Interviewer: The target is a bacterial SpoVG family protein: MTVKVTPNDKNNPPGKLADAELHFADGPLEGLKLIGFGIWERRTGSGRNVTFPARQYSVNGERRSFALLRPIVDAQAQDRIRDLILEAYADYERQVEARP

The starting binder is a nanobody, numbered sequentially along its chain: QLQLVETGGGLVKPGGSLRLSCVVSGFTLDVYYDAWVRQAPGKELEWVSDISFDGSSIYYADSVKGRFTISTDNAKNTLYLQMSSLKPEDTAVYYCARYALRSYIAEWDWGQGTQVTVSS

The two are predicted to dock like this:
């Protein structure tokens, strides 16, 4: 599984640094990709945020969203995907910085 | 829990002015945009204006450019819409909305709306 990063150079929306996709190389998902991840600058503090593709639903008349890629049991499962995506973005940034 | 509450709507004659306020309460970590959206009777939602959290990026729909001004007061956690030169076509329910990140999700949270009626 690899991560494809597409930088958001047009500042649209502002605060979004890039889109990301997961590309699957084997198993039942081979040849498929999961789109809709976002990489965001943090408004306060340091580091970056990652958002997952999401679907809207209603709870007691209120509209809510939930991620389409969810943990079955391990609450940290999404954190591993976040870290993978952030590492791919960091690699992109290093390549850009290395070109004066 | 996040709550957005709009105030300042009412009845006004054509050419008049109103200032809408939206007070945001509750906890929000990473706010990116605040917006005003309206729905006229029998119409689809119309995106009126939005502003990035730091004020650096502002959008207005063509139908309101030059007449409406969006602003924020971050110390009061309040969003404003100054409306001038109001027309009957501006009659709608006006909603405020906030775009923020929450638990791996980017989403808009909405207020309940305030009625603006522009009539002779």
């Amino acid at each position: 599984m690899t991560v494809k990063v597409t930088p958001n150079d047009k500042n649209n929306p502002p605060g979004k640094l890039a889109d990301a996709e997961l590309h699957f190389a084997d198993g039942p998902l081979e040849g498929l990709k999961l789109i809709g991840f976002g990489i965001w600058e943090r408004r306060t503090g340091s580091g970056r945020n990652v958002t997952f593709p999401a679907r809207q639903y209603s709870v007691n008349g209120e509209r809510r969203s939930f991620a389409l890629l969810r943990p079955i049991v391990d609450a940290q499962a999404q954190d591993r995907i976040r870290d993978l995506i952030l590492e791919a973005y960091a690699d992109y940034e290093r390549q850009v910085e290395a070109r004066p | 829990q996040l709550q957005l509450v709009e105030t300042g709507g009412g009845l006004v004659k054509p050419g008049g002015s109103l200032r809408l306020s939206c007070v945001v309460s509750g906890f929000t970590l990473d706010v990116y945009y605040d917006a005003w959206v309206r729905q006229a009777p029998g119409k689809e939602l119309e995106w009126v204006s939005d502003i990035s959290f730091d004020g650096s990026s502002i959008y207005y729909a063509d139908s309101v450019k030059g007449r409406f001004t969006i602003s924020t007061d971050n110390a009061k956690n309040t969003l404003y819409l100054q409306m001038s030169s109001l027309k009957p076509e501006d009659t709608a329910v006006y909603y405020c909305a906030r775009y923020a990140l929450r638990s791996y999700i980017a989403e808009w949270d909405w207020g309940q709306g305030t009625q603006v009626t522009v009539s002779s």

Designer: Every structure and every shift in binding here is a prediction, not a measurement.

Interviewer: Binder D54 in CDR2 forms a salt bridge with target R43. Binder Y104 in CDR3 pairs backbones with target F52, rests against F52, Q78 and R82, and hydrogen-bonds to D79 and R82. Does D54Q/Y104S weaken the interaction?

Designer: Yes, it weakens the predicted interaction, so the starting design remains the template, the best so far. No reliable pose emerges. Losing either the charge or the ring could be responsible.

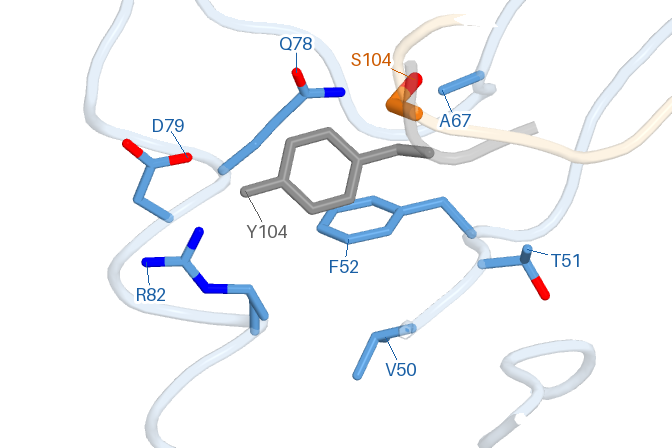
Y104S laid onto the earlier pose, with the old side chain gray, the new one orange, and target V50, T51, F52, A67, Q78, D79 and R82 blue. The close-ups each come from a single predicted structure, whose polar contacts are dashed; some don't hold up in repeat predictions, and the text doesn't count them.

Interviewer: Binder D50 has no stable contact, while L101 lies against target W40, N49 and T51. Is the D50L/L101I version a better binder than the template?

Designer: Yes, it is predicted to be better and becomes the template. L50 makes no stable contact either, and I101 keeps the same partners. Isoleucine's branching may fit them more snugly, but the contacts don't reveal which mutation helps.

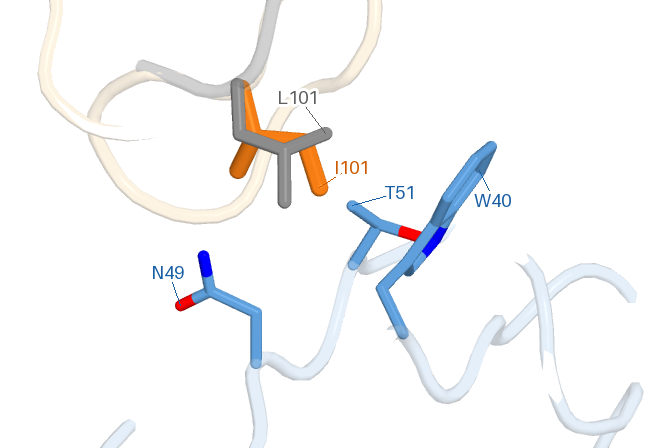
L101I beside target W40, N49 and T51.

Interviewer: Hypothetically, would Y104A alone, removing the ring that meets target F52, Q78, D79 and R82, make binding worse or better?

Designer: Far worse, by prediction, and the binder has no dependable placement. Alanine can still offer a backbone hydrogen bond, so the tyrosine's broad ring and hydroxyl are probably what matter.

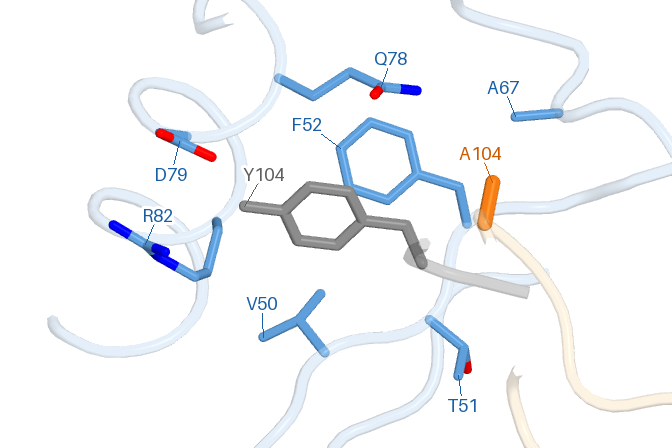
Y104A laid onto the earlier pose, with target V50, T51, F52, A67, Q78, D79 and R82.

Interviewer: Binder S103 has no lasting contact with the target. Suppose S103G were introduced. What would happen to binding?

Designer: It is expected to improve, and the mutation joins the template. G103 only grazes target V50, and binder I105 loses its contact with target S65. The contacts don't explain the gain; glycine may let the loop bend more comfortably beside Y104.

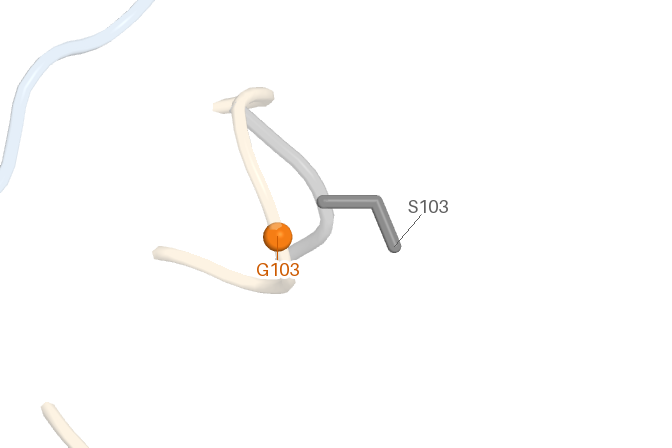
S103G, with no target residue near enough to draw.

Interviewer: Binder S56 brushes target P14, G103 brushes target V50, and binder W108 has no steady partner. What does S56D/G103S/W108S do to affinity?

Designer: It lowers the predicted affinity, so the template stands. The pose shifts: D56 skims target R43 and T44, S103 stays by target V50, and S108 makes a backbone hydrogen bond to target R63. Binder Y33 and W47 gain contacts, while D30 lets go of target R42 and R43. Giving up the glycine plausibly contributes.

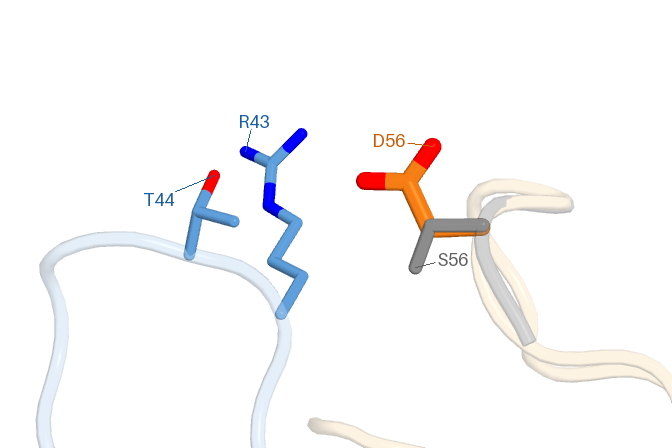
S56D near target R43 and T44, with the old binder laid onto the new pose.

Interviewer: Binder V31, in CDR1, only just reaches target R43. Does V31D weaken the interaction?

Designer: No, the modelled interaction tightens, and V31D is carried forward. D31 forms a salt bridge with target R43. In a shifted pose, binder W47 engages target N12 and P13, while binder D30 releases target R42 and R43. A carboxylate probably suits the positive arginine better than valine does.

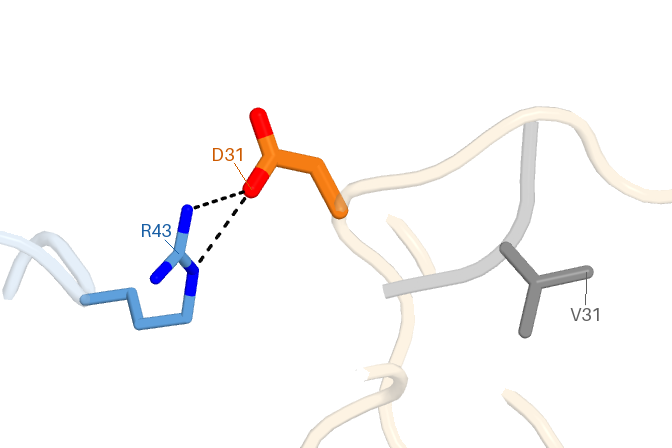
V31D and target R43, with the old binder laid onto the new pose.

Interviewer: Binder S52 and S56 both graze target R43, and binder I105 sits against target A54, S65 and F66. Is the S52G/S56T/I105H version better than the template?

Designer: No, it is predicted to be a far poorer binder. G52 has no stable contact, T56 still grazes target R43, and H105 lies against target S65 and A67. Binder W47 also loses its packing against target N12. Polar histidine may suit this largely nonpolar patch badly, but the step doesn't isolate it.

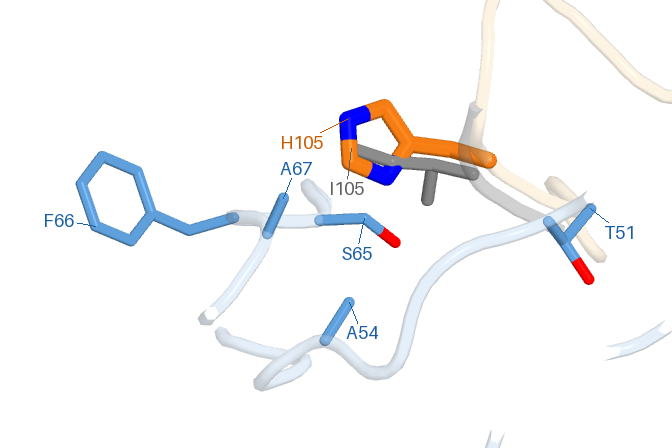
I105H among target T51, A54, S65, F66 and A67.

Interviewer: Binder D54 still pairs with target R43. Would D54N make binding worse or better?

Designer: Worse, in the prediction. N54 holds no steady contact, although binder Q1 picks up target E62. Asparagine is about the size of aspartate but neutral, which suggests that the charge matters.

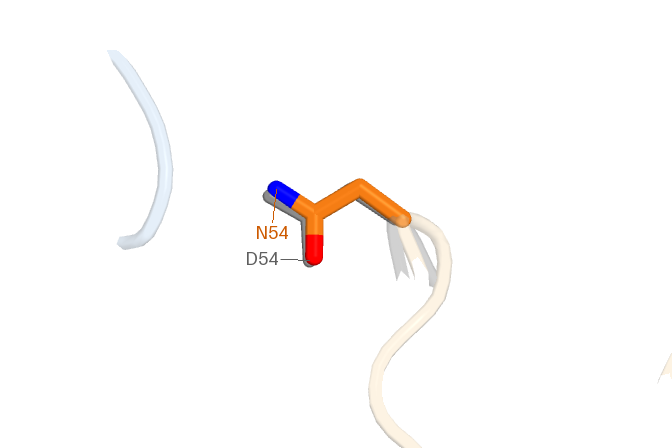
D54N, with the old binder laid onto the new pose and no target residue near enough to draw.

Interviewer: Binder Y33 now leans on target R43. Suppose Y33W were introduced. What would happen?

Designer: Binding is expected to weaken sharply. W33 still leans on that arginine, but binder D31 loses its salt bridge to it. The larger ring may disturb the arrangement that lets the charges pair.

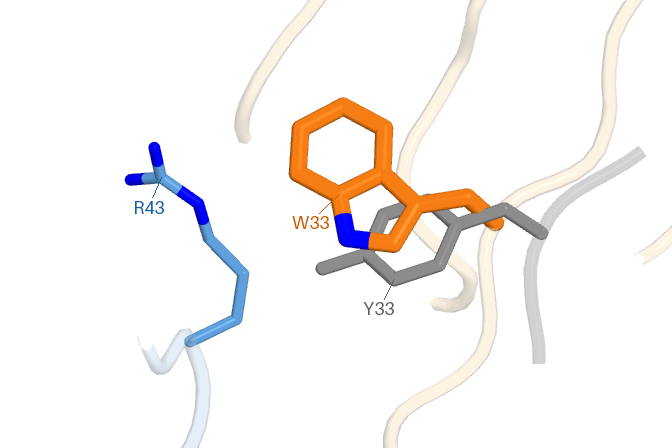
Y33W beside target R43.

Interviewer: What does D54S, another replacement for an aspartate paired with target R43, do to affinity?

Designer: It lowers the computed affinity greatly. S54 scarcely reaches the arginine, and a new hydrogen bond from binder Y33 to the backbone of target E41 apparently cannot compensate. As with asparagine, the missing charge is the likely cause.

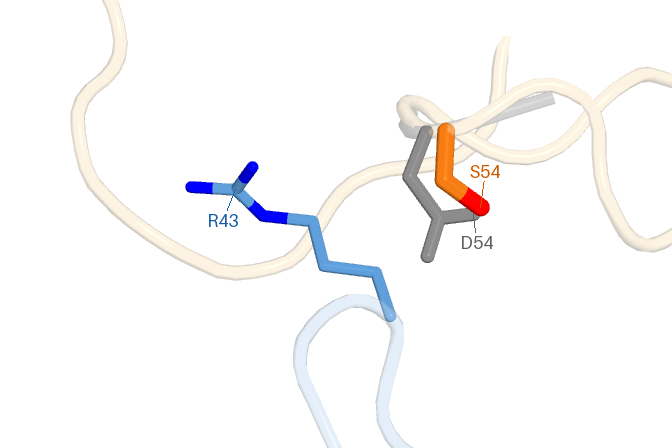
D54S and target R43, with the old binder laid onto the new pose.

Interviewer: Binder Y59 rests on target N11 and P14, and G103 skims target V50. Binder W108 rests on target P13 and makes a backbone hydrogen bond to Q56. Does Y59L/G103M/W108Y weaken the interaction?

Designer: Yes, the predicted weakening is large, and there is no trustworthy pose to inspect. Smaller side chains at 59 and 108 could loosen the packing, or methionine could strain the loop.

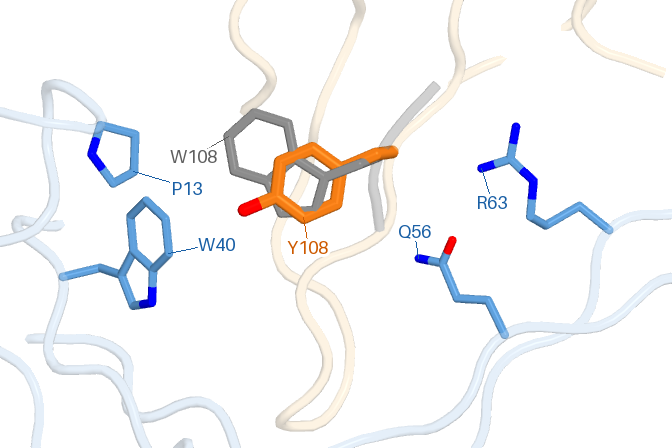
W108Y with target P13, W40, Q56 and R63.

Interviewer: G103A adds just a methyl group to the glycine skimming target V50. Is that version better than the template?

Designer: No, it is predicted to bind far more poorly. A103 has no lasting contact. Binder D31 and D54 both lose their salt bridges to target R43, despite new contacts with target E41 and T44. Since glycine beats both serine and alanine, the loop may need a shape that side chains hinder.

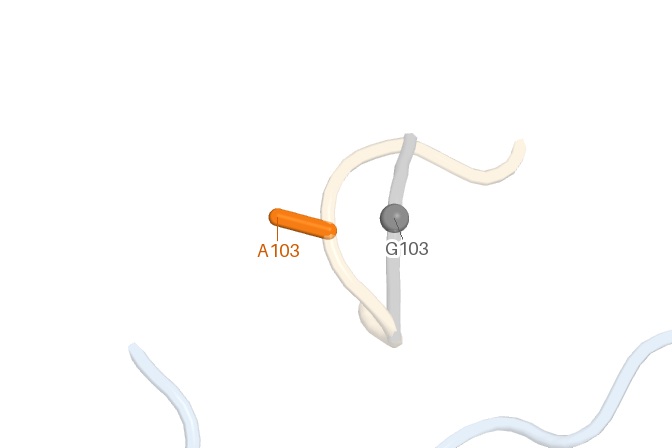
G103A, with no target residue near enough to draw.

Interviewer: Binder E107 and D109 form salt bridges with target R63, and E107 also lies along target R63 and S65, hydrogen-bonding to the serine. Binder W108 contacts target P13 and Q56. Hypothetically, would E107D/W108F/D109Y make binding worse or better?

Designer: Better, by prediction, and all three enter the template. D107 keeps the hydrogen bond to target S65. F108 nestles against target P13 and W40, with a backbone hydrogen bond to R63, and Y109 lies against that arginine. Binder Y99 gains target P13, while I105 loses target A54 and S65. Aromatic packing may outweigh the lost salt bridges, though no single mutation can take the credit.

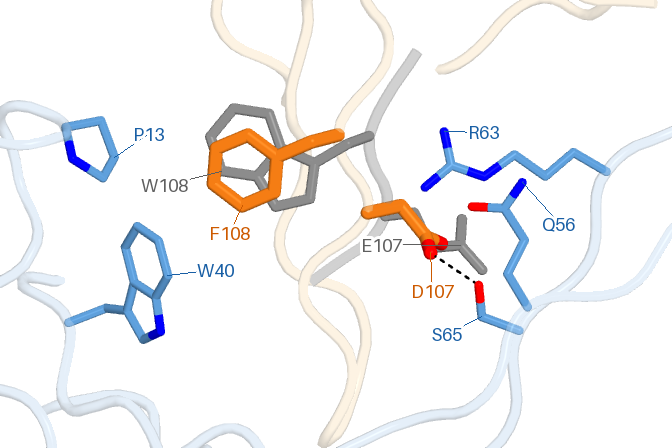
W108F and E107D with target P13, W40, Q56, R63 and S65.

Interviewer: Binder D31 pairs with target R43, and Y109 covers target R63. Binder Y99 touches target P13 and W40 and hydrogen-bonds to the P14 backbone. Suppose D31Y/Y99H/Y109A were introduced. What would happen?

Designer: Binding is expected to weaken. Y31 merely brushes target R43, H99 keeps only target W40, and A109 has no steady partner. The pose shifts, bringing binder D30 to target R42 and N49 and taking binder W47 off target N12. Each mutation gives up an interaction, so all may contribute.

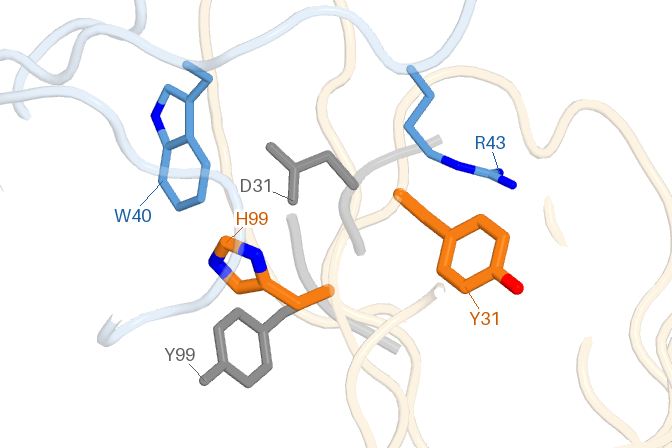
D31Y and Y99H with target W40 and R43, the old binder laid onto the new pose.

Interviewer: Binder I101 and A106 both sit against target W40 and T51, and I101 also meets target N49. What does I101F/A106N do to affinity?

Designer: It lowers the predicted affinity steeply. Both new residues still meet W40 and T51, but F101 misses N49. Despite some gains elsewhere, binder D54 loses its salt bridge to target R43, and F108 leaves target P13. Extra bulk at either position may nudge the binder out of place.

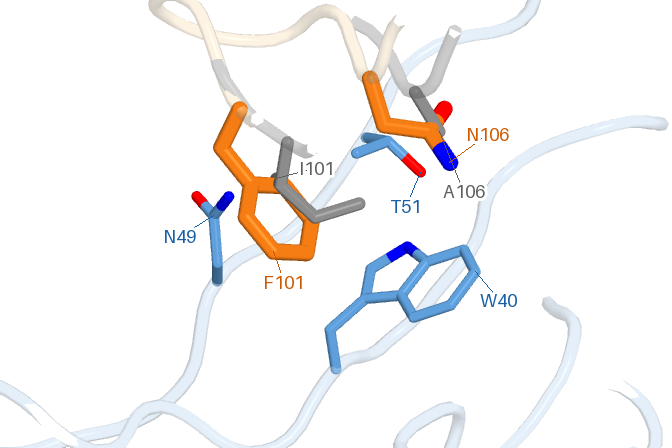
I101F and A106N beside target W40, N49 and T51.

Interviewer: Binder S56 lightly touches target R43. Does S56D alone weaken the interaction?

Designer: No, the modelled interaction is essentially unaffected, and the template keeps its serine. D56 makes no stable contact. An acid near the arginine probably helps only when positioned to pair with it.

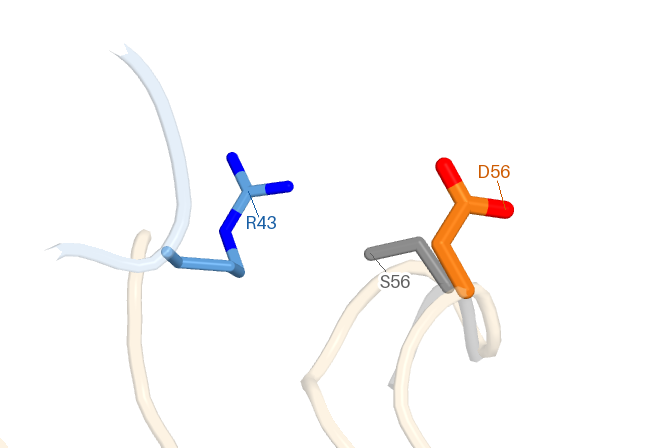
S56D near target R43.

Interviewer: Binder D31 pairs with target R43, Y104 engages target F52, Q78, D79 and R82, and D107 hydrogen-bonds to target S65. Is the D31F/Y104R/D107N version better than the template?

Designer: No, it is predicted to be a much poorer binder, with no convincing pose. It removes two acids and could put a positive charge beside target R82. The result with Y104A suggests that losing the tyrosine is costly, but its share here is unknown.

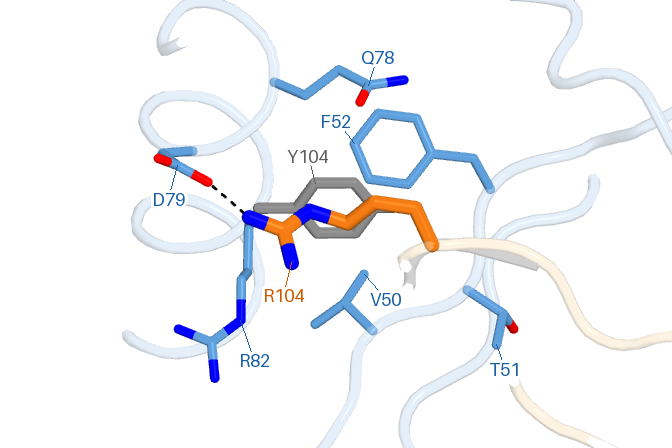
Y104R with target V50, T51, F52, Q78, D79 and R82.

Interviewer: Binder S52 makes glancing contact with target R43. Would S52I make binding worse or better?

Designer: Far worse, as computed. I52 only grazes target E41, R42 and R43. Binder D31 and Y33 gain contacts, but W47, Y99 and F108 lose interactions with target N12, P14 and P13, respectively. The bulkier side chain may tilt the binder away from that loop.

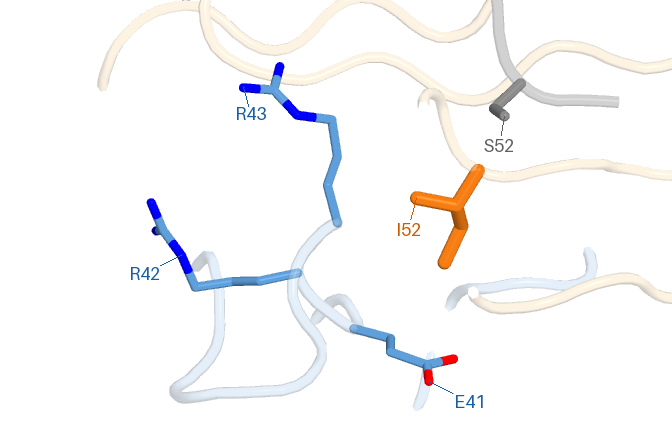
S52I beside target E41, R42 and R43.

Interviewer: Which design comes out best overall?

Designer: The template carrying V31D/D50L/L101I/S103G/E107D/W108F/D109Y. It is predicted to bind far better than the start, with a confidently modelled interface. Its sequence is: QLQLVETGGGLVKPGGSLRLSCVVSGFTLDDYYDAWVRQAPGKELEWVSLISFDGSSIYYADSVKGRFTISTDNAKNTLYLQMSSLKPEDTAVYYCARYAIRGYIADFYWGQGTQVTVSS

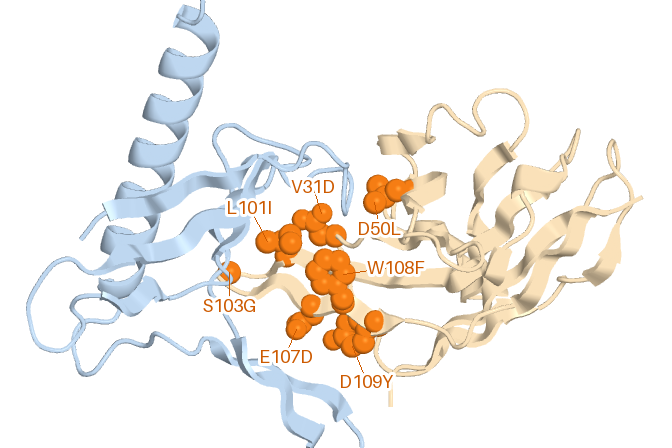
The final complex, with the target pale blue, the binder pale orange, and side chains that differ from the start as orange spheres.

Interviewer: What does this target want from a binder?

Designer: The predictions favor tyrosine at binder position 104, engaging target F52 and helix residues Q78, D79 and R82, with glycine just before it. Around target R43, they favor acids at binder 31 and 54, with Y33 and F53 supplying flat rings.

Target W40 and T51 appear to suit compact nonpolar residues, binder I101 and A106, while the binder's aromatic Y99 and F108 span target W40 and P13. Binder W47, L50 and Y59 cover target P14, and framework E44 pairs with target K10. Along the target's strand, binder I105 meets F66 and A67, D107 hydrogen-bonds to S65, and Y109 covers R63.

The predictions argue against replacing binder Y104, neutralizing D54, adding a side chain at 103, or enlarging 33 or 52. Extra bulk at 101 and 106 also looks unfavorable, though that evidence comes from a combined step.